# A minibinder against a thioredoxin family protein

A tyrosine sits on a loop just beyond a short helix in the target, a thioredoxin family protein from Desulfobulbales. Its ring offers a surface for packing and its hydroxyl a partner for hydrogen bonds. The binder is a 66-residue protein with three helices.

Target sequence: MVSIQIAAPPGSLCKQTEQCIAQLIEDQGLDCSVELVHDFDTIIELGVYAIPGLLIDGTLKSVGRVPEIHELIDWLGLGQAP

Starting binder: SELEKIYKIMLSYFMRGEYEKVARELEKIGRNMESNGYSEELIAEFLIKIAQRILKEAEAARAANQ

In silico complex, binder last:
């Protein structure tokens, strides 16, 4: 099971990120857990220096932007590139 | 990993007294958040939390060296 953490305060950026991930999980039938991390102290403890942050299996993949679907596909190892 | 490295670099700069370099890194973080549409209040809170953590870890590091 893949563990995904979205480190951001509540808001549209956090929601967009969650929705992209939820869509990929549904489309690909993935066995993923998704955790929303809203607390700034926890976000910093995870090593996230810019919000929003995305972690996959404890590894920080992006910060300071909403990841694009092609990036999520690549990081999750799902991808057939067109 | 690069981002985790940036935090540890800032702590190292701070421990060596290179405060202008710490400020430059914090400014980069704040400008990235601004370009992603975060309010000044959220940016300030995040930067303050990072700075507070650096100070706390620097204090802990000094204590460990006694």
């Amino acid at each position: 099971m893949v563990s995904i953490q979205i480190a951001a305060p509540p808001g549209s950026l956090c929601k967009q990120t969650e929705q992209c991930i939820a869509q990929l999980i549904e489309d690909q039938g993935l066995d993923c857990s998704v955790e929303l991390v809203h607390d700034f102290d926890t976000i910093i403890e995870l090593g996230v220096y810019a919000i929003p942050g995305l972690l996959i299996d404890g590894t920080l993949k992006s910060v300071g932007r909403v990841p694009e679907i092609h990036e999520l596909i690549d990081w999750l190892g799902l991808g057939q590139a067109p | 990993s690069e981002l985790e490295k940036i935090y540890k670099i800032m702590l190292s700069y701070f421990m060596r007294g290179e405060y202008e370099k710490v400020a430059r890194e914090l400014e980069k973080i704040g400008r990235n958040m601004e370009s992603n549409g975060y309010s000044e209040e959220l940016i300030a809170e995040f930067l303050i939390k990072i700075a507070q953590r650096i100070l706390k870890e620097a204090e802990a590091a000094r204590a460990a060296n006694q």

All structures and binding outcomes described here come from computation, not measurement. Each design applies one or more swaps to the incumbent, the best binder so far, and swaps carry forward only when that design replaces it.

## The third helix and the target's helical patch

The first design combines N32S, E45K and F46L, and predicted binding is weaker than at the start. These swaps shorten an amide side chain to a hydroxyl on helix 2, and reverse a charge and remove a ring on helix 3. Neither binder docks convincingly, so contacts cannot explain the difference.

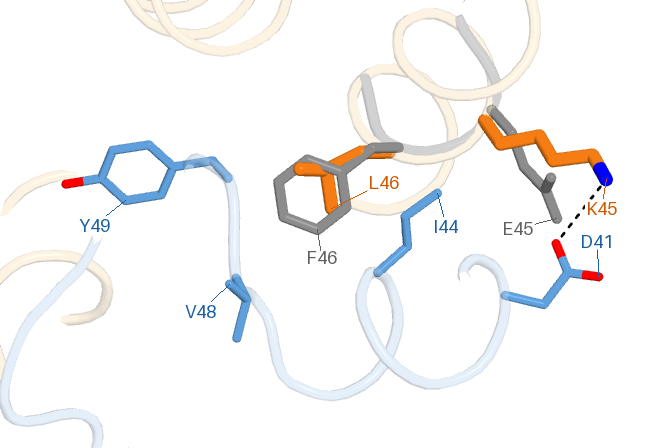
F46L and E45K near target Asp41, Ile44, Val48 and Tyr49, with the old binder laid onto the new pose; old side chains are gray, new ones orange and target residues blue. In every panel, a dashed line is a polar contact in that particular model; the text goes by what most predictions agree on, which may be fewer bonds.

With R53K, predicted affinity is higher, and the design becomes the incumbent. A credible binding arrangement now appears, in which binder Lys53 on helix 3 lies against target Ile44 and hydrogen-bonds to target Tyr49. Lysine's hydrocarbon stem and amine tip plausibly suit this mixed surface, though there is no reliable arginine pose for comparison.

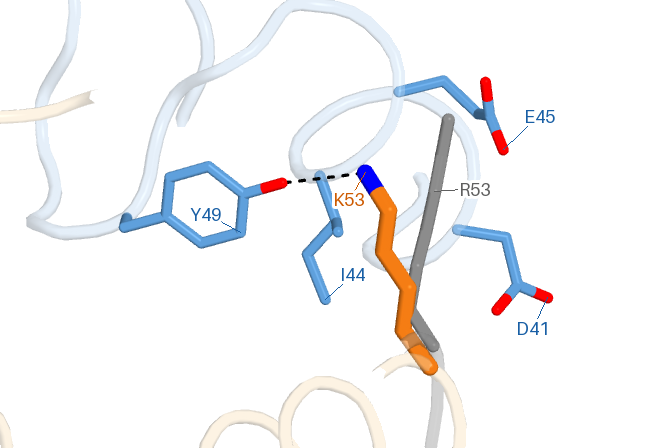
R53K beside target Asp41, Ile44, Glu45 and Tyr49.

I50L, one turn away, strengthens predicted binding and is kept. The isoleucine touches target Ile44 and Tyr49, while the leucine at this stage touches only Ile44. Binder Lys49 gains target Phe40, but binder Leu42 and Phe46 lose target Pro9 and Ile43, respectively. The contacts offer no clear explanation; leucine's greater preference for helices may contribute.

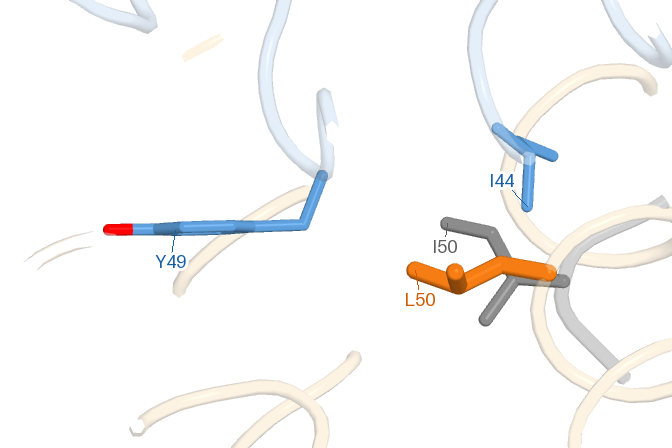
I50L beside target Ile44 and Tyr49.

I54V leaves predicted affinity about the same, so the incumbent stays. Neither side chain at this helix 3 position holds a contact with the target, which may be why removing a carbon matters little.

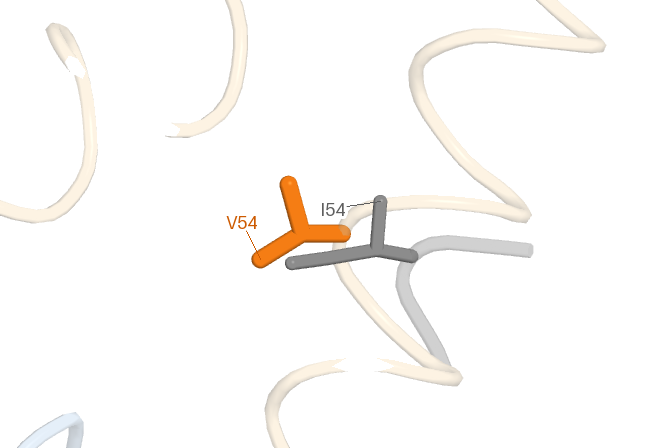
I54V, with no target residue close enough to draw.

## Around target Leu13

K5E, A23G and N36L together raise predicted affinity, and all carry forward. Only position 36, on helix 2, engages the target. Asn36 meets target Leu13 and hydrogen-bonds to the backbone of target Ile51 and Gly64; Leu36 gives up those bonds and retains the Leu13 contact. Binder Leu42 also regains target Pro9. Pairing leucine with leucine is chemically sensible, but the gain cannot be assigned to any one swap.

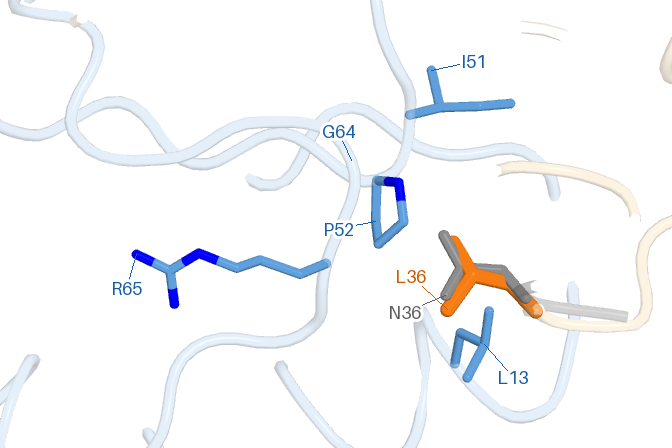
N36L among target Leu13, Ile51, Pro52, Gly64 and Arg65.

Under Y38N, predicted binding is far weaker. Binder Tyr38, in the loop between helices 2 and 3, nestles against target Pro9, Leu13, Ile51 and Pro52. Asparagine only grazes Leu13 and Ile51, and a new contact between binder Leu36 and target Gly64 does not compensate. This nonpolar cluster seems to need a broad side chain to cover it.

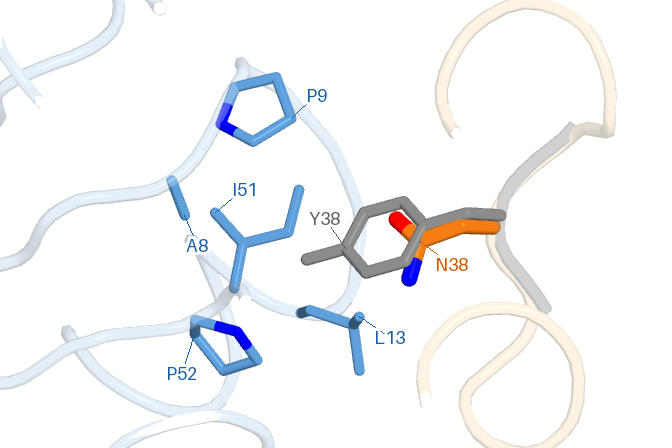
Y38N among target Ala8, Pro9, Leu13, Ile51 and Pro52.

## The first helix and the flanks of the site

The next design carries E4Q, I54V and E57D; its predicted affinity is higher, making it the incumbent. Where Glu4 has no lasting contact, Gln4 on helix 1 reaches target Val63. Binder Leu3 picks up target Ala50, while binder Lys49 leaves target Phe40. Positions 54 and 57 remain off the interface. A neutral amide may sit more easily than a carboxylate beside valine, but E4Q is not tested alone.

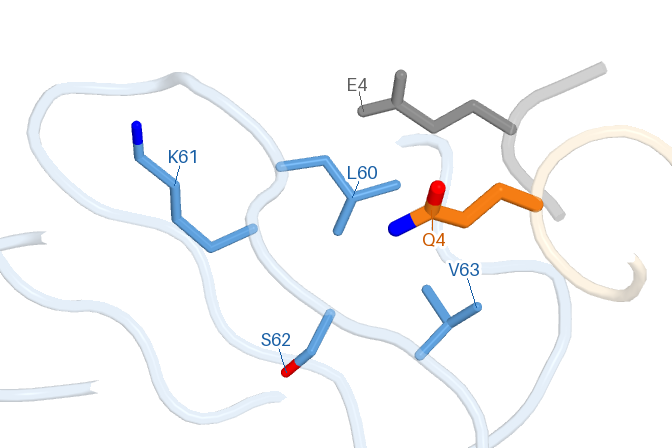
E4Q near target Leu60, Lys61, Ser62 and Val63.

S1H, Y7F and L42F make predicted binding much weaker. Binder position 1 has no stable contact either way. Tyr7 rests on target Tyr49, and Phe7 adds target Ile44 and Gly47. Leu42 spans target Pro9 and Phe40, whereas Phe42 retains only Phe40. Binder Leu3 moves from target Ala50 to Leu60, binder Ile6 meets target Tyr49, and binder Asn32 loses its hydrogen bond to the target's Gly64 backbone. The pattern suggests a less favorable seating, with no single swap identifiable as the cause.

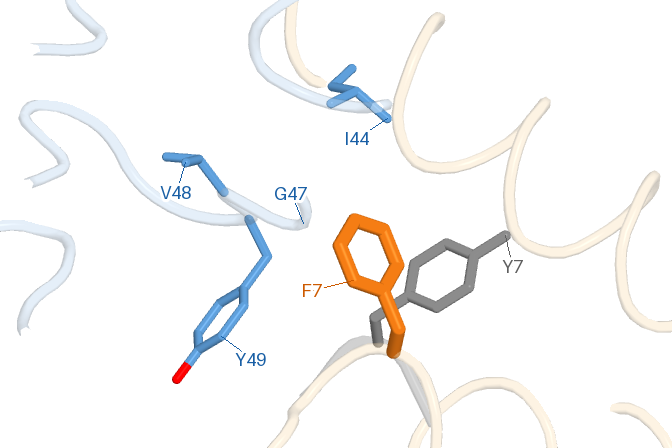
Y7F near target Ile44, Gly47, Val48 and Tyr49.

With N32V, E45L and K53E, predicted affinity is far lower, and the model no longer places the binder reliably. In the incumbent, Asn32 bonds to the backbone of target Gly64, Glu45 leans on target Phe40, and Lys53 on target Ile44. Valine cannot supply that hydrogen bond, and a glutamate at 53 might be repelled by the target's own Glu45. Either could contribute.

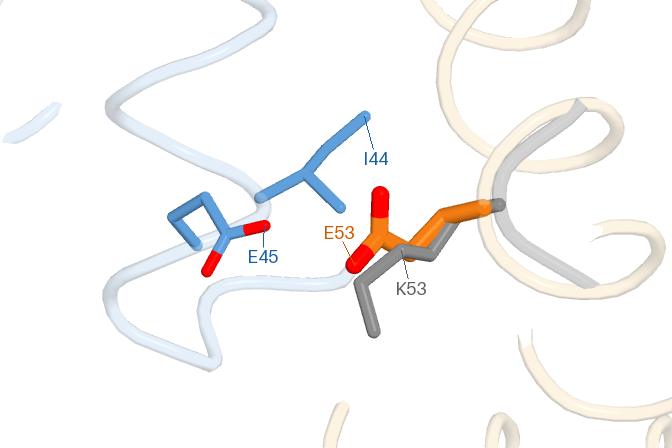
K53E near target Ile44 and Glu45, with the variant laid onto the earlier design's pose.

A61I produces essentially no change in predicted binding and is not kept. Neither residue, late in helix 3, engages the target, and an added contact between binder Lys53 and target Glu45 brings no evident benefit.

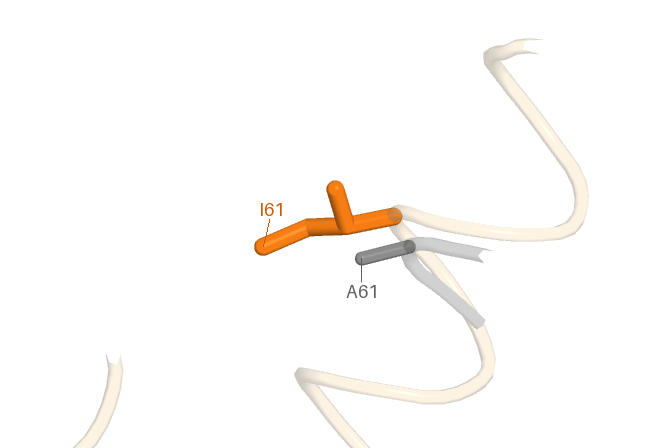
A61I, with no target residue within drawing range.

## The Tyr49 loop and its neighbors

M10A gives higher predicted affinity and joins the incumbent. Position 10 on helix 1 has no persistent target contact before or after. Binder Gln4, however, now hydrogen-bonds to the backbone of target Gly47 and Tyr49 and rests against Tyr49. Trimming the methionine may let helix 1 settle closer to this loop, an indirect route to a better fit.

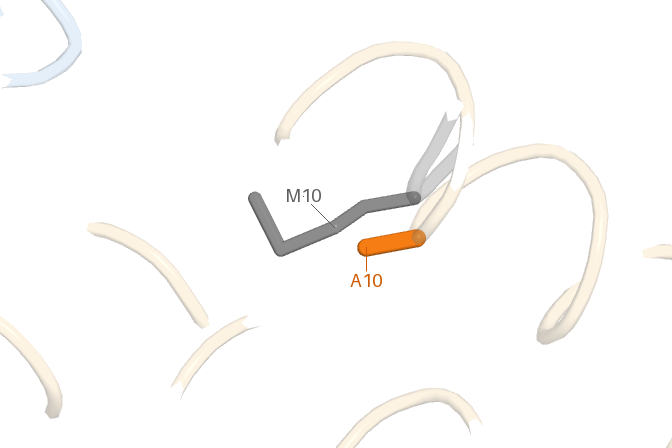
M10A, with no target residue near enough to show.

After L50A, predicted binding is much weaker. Binder Leu50 by now bridges target Ile44 and Tyr49, while alanine scarcely reaches Ile44. Binder Gln4 also loses its backbone hydrogen bonds and its contact with target Tyr49. The leucine's bulk appears both to cover nonpolar surface and to support the fit of helix 1.

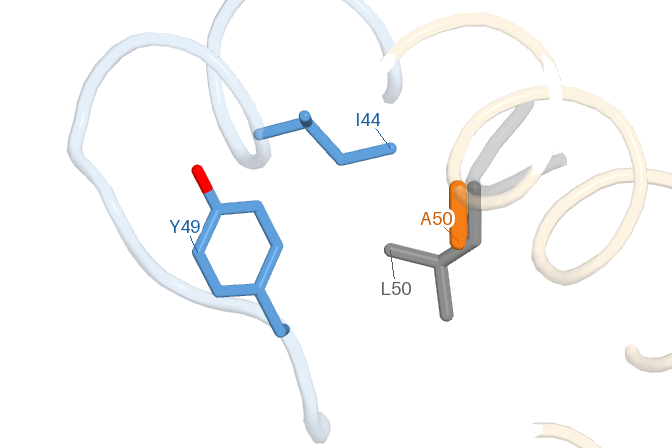
L50A beside target Ile44 and Tyr49.

For E45A, predicted affinity is about level, and the incumbent stands. Glutamate and alanine at this helix 3 position both touch target Phe40, suggesting that the carbons nearest the backbone provide the contact and the charge adds little.

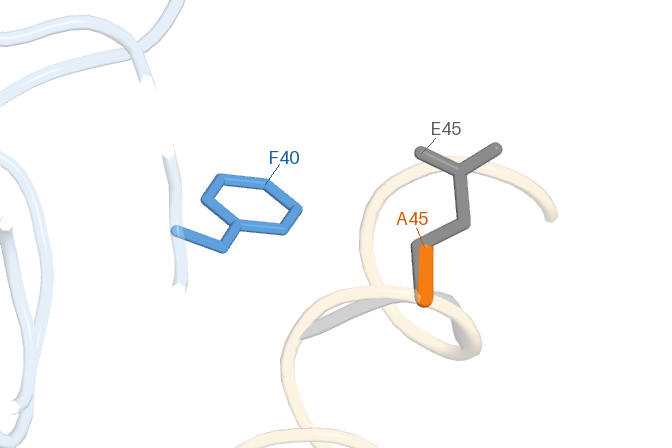
E45A beside target Phe40.

I29Y also leaves predicted binding roughly unchanged and is set aside. On helix 2, Ile29 merely brushes target Tyr49, whereas the tyrosine presses against target Tyr49 and Ala50. Binder Leu3 gains target Val63, but binder Phe46 loses target Ala50, so the larger ring may simply redistribute the packing.

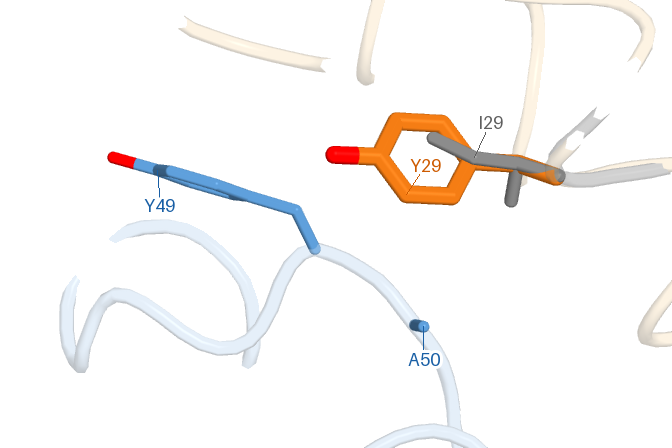
I29Y beside target Tyr49 and Ala50.

Combining F46T, L50R and K53W lowers predicted affinity sharply and leaves no trustworthy pose. The incumbent's Phe46 lies among target Phe40, Ile44, Tyr49, Ala50 and Ile51, with binder Leu50 and Lys53 continuing the stripe over Ile44. Removing the ring, placing a charge on nonpolar surface and adding a bulky indole could each disturb this face; their effects cannot be separated.

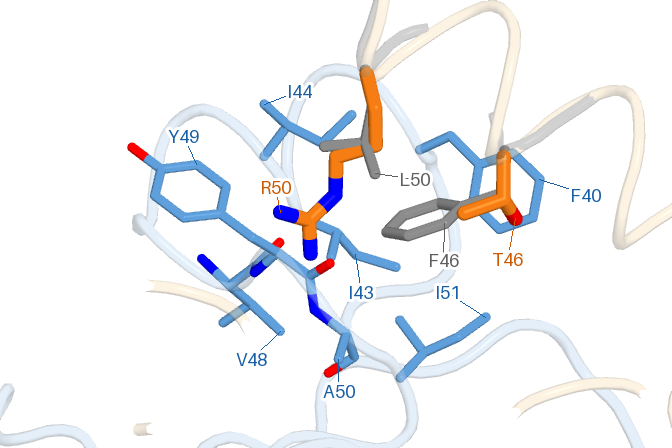
F46T and L50R, with the variant laid onto the earlier design's pose, among target Phe40, Ile43, Ile44, Val48, Tyr49, Ala50 and Ile51.

A design with Q4L, M33F and Y38V has far weaker predicted binding. Binder Leu4 touches target Tyr49 and bonds to it through its own backbone, but lacks the glutamine's bond to target Gly47 and its contacts with target Leu60 and Val63. Binder Phe33 adds target Ala50 to the methionine's Ile51 contact. Binder Val38 only skims target Leu13, leaving the tyrosine's cluster largely uncovered. New contacts from binder Leu3 and Leu36 do not make up the difference. The result echoes Y38N, although the other swaps may share responsibility.

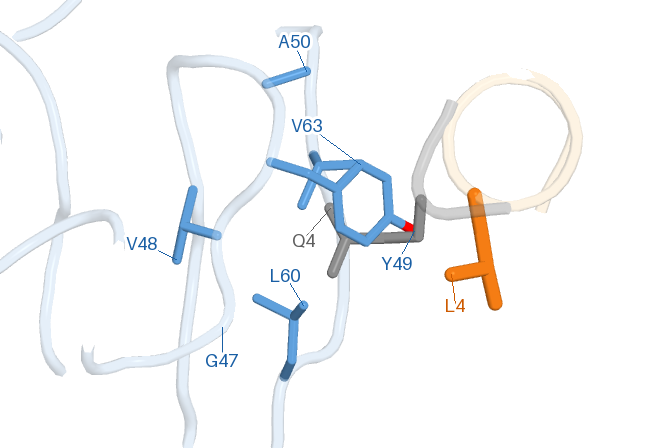
Q4L among target Gly47, Val48, Tyr49, Ala50, Leu60 and Val63.

## The whole interface

The best design is the incumbent established by M10A, with predicted binding far stronger than at the start and a confidently modelled interface. It carries E4Q, K5E, M10A, A23G, N36L, I50L, R53K, I54V and E57D.

Final binder: SELQEIYKIALSYFMRGEYEKVGRELEKIGRNMESLGYSEELIAEFLIKLAQKVLKDAEAARAANQ

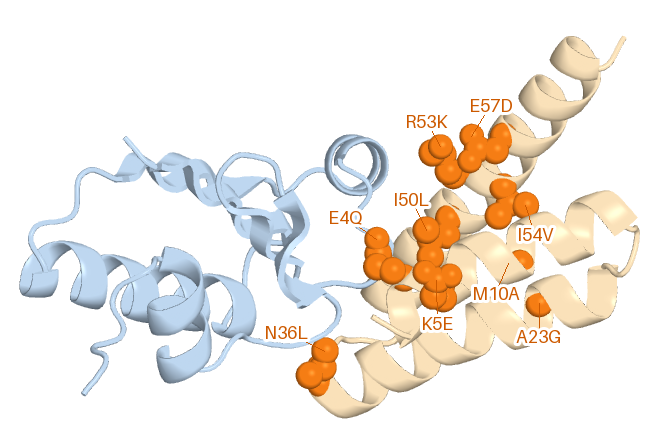
The final complex, with the target pale blue, the binder pale orange and side chains that differ from the start as orange spheres.

The predictions favor a binder that covers two adjoining nonpolar patches. One, formed by target Pro9, Leu13, Ile51 and Pro52, takes a broad ring at binder position 38, with Leu36 and Leu42 alongside. The other, around target Phe40, Ile44 and Tyr49, takes the binder's Phe46 and a leucine at 50, which outperforms isoleucine and alanine. The case for Phe46 rests on its contacts and on combined swaps.

Around these patches, the favored design places polar groups: binder Gln4 and Asn32 bond to target backbone, and binder Lys49 forms a salt bridge with target Asp41. Lysine is preferred to arginine at binder position 53, and alanine to methionine at 10, while positions 29, 45, 54 and 61 tolerate the single swaps tried. The predictions argue most clearly against shrinking binder residues 38 or 50 and, more tentatively, against a charge at 50, an acid at 53 or loss of the amides at 4 and 32.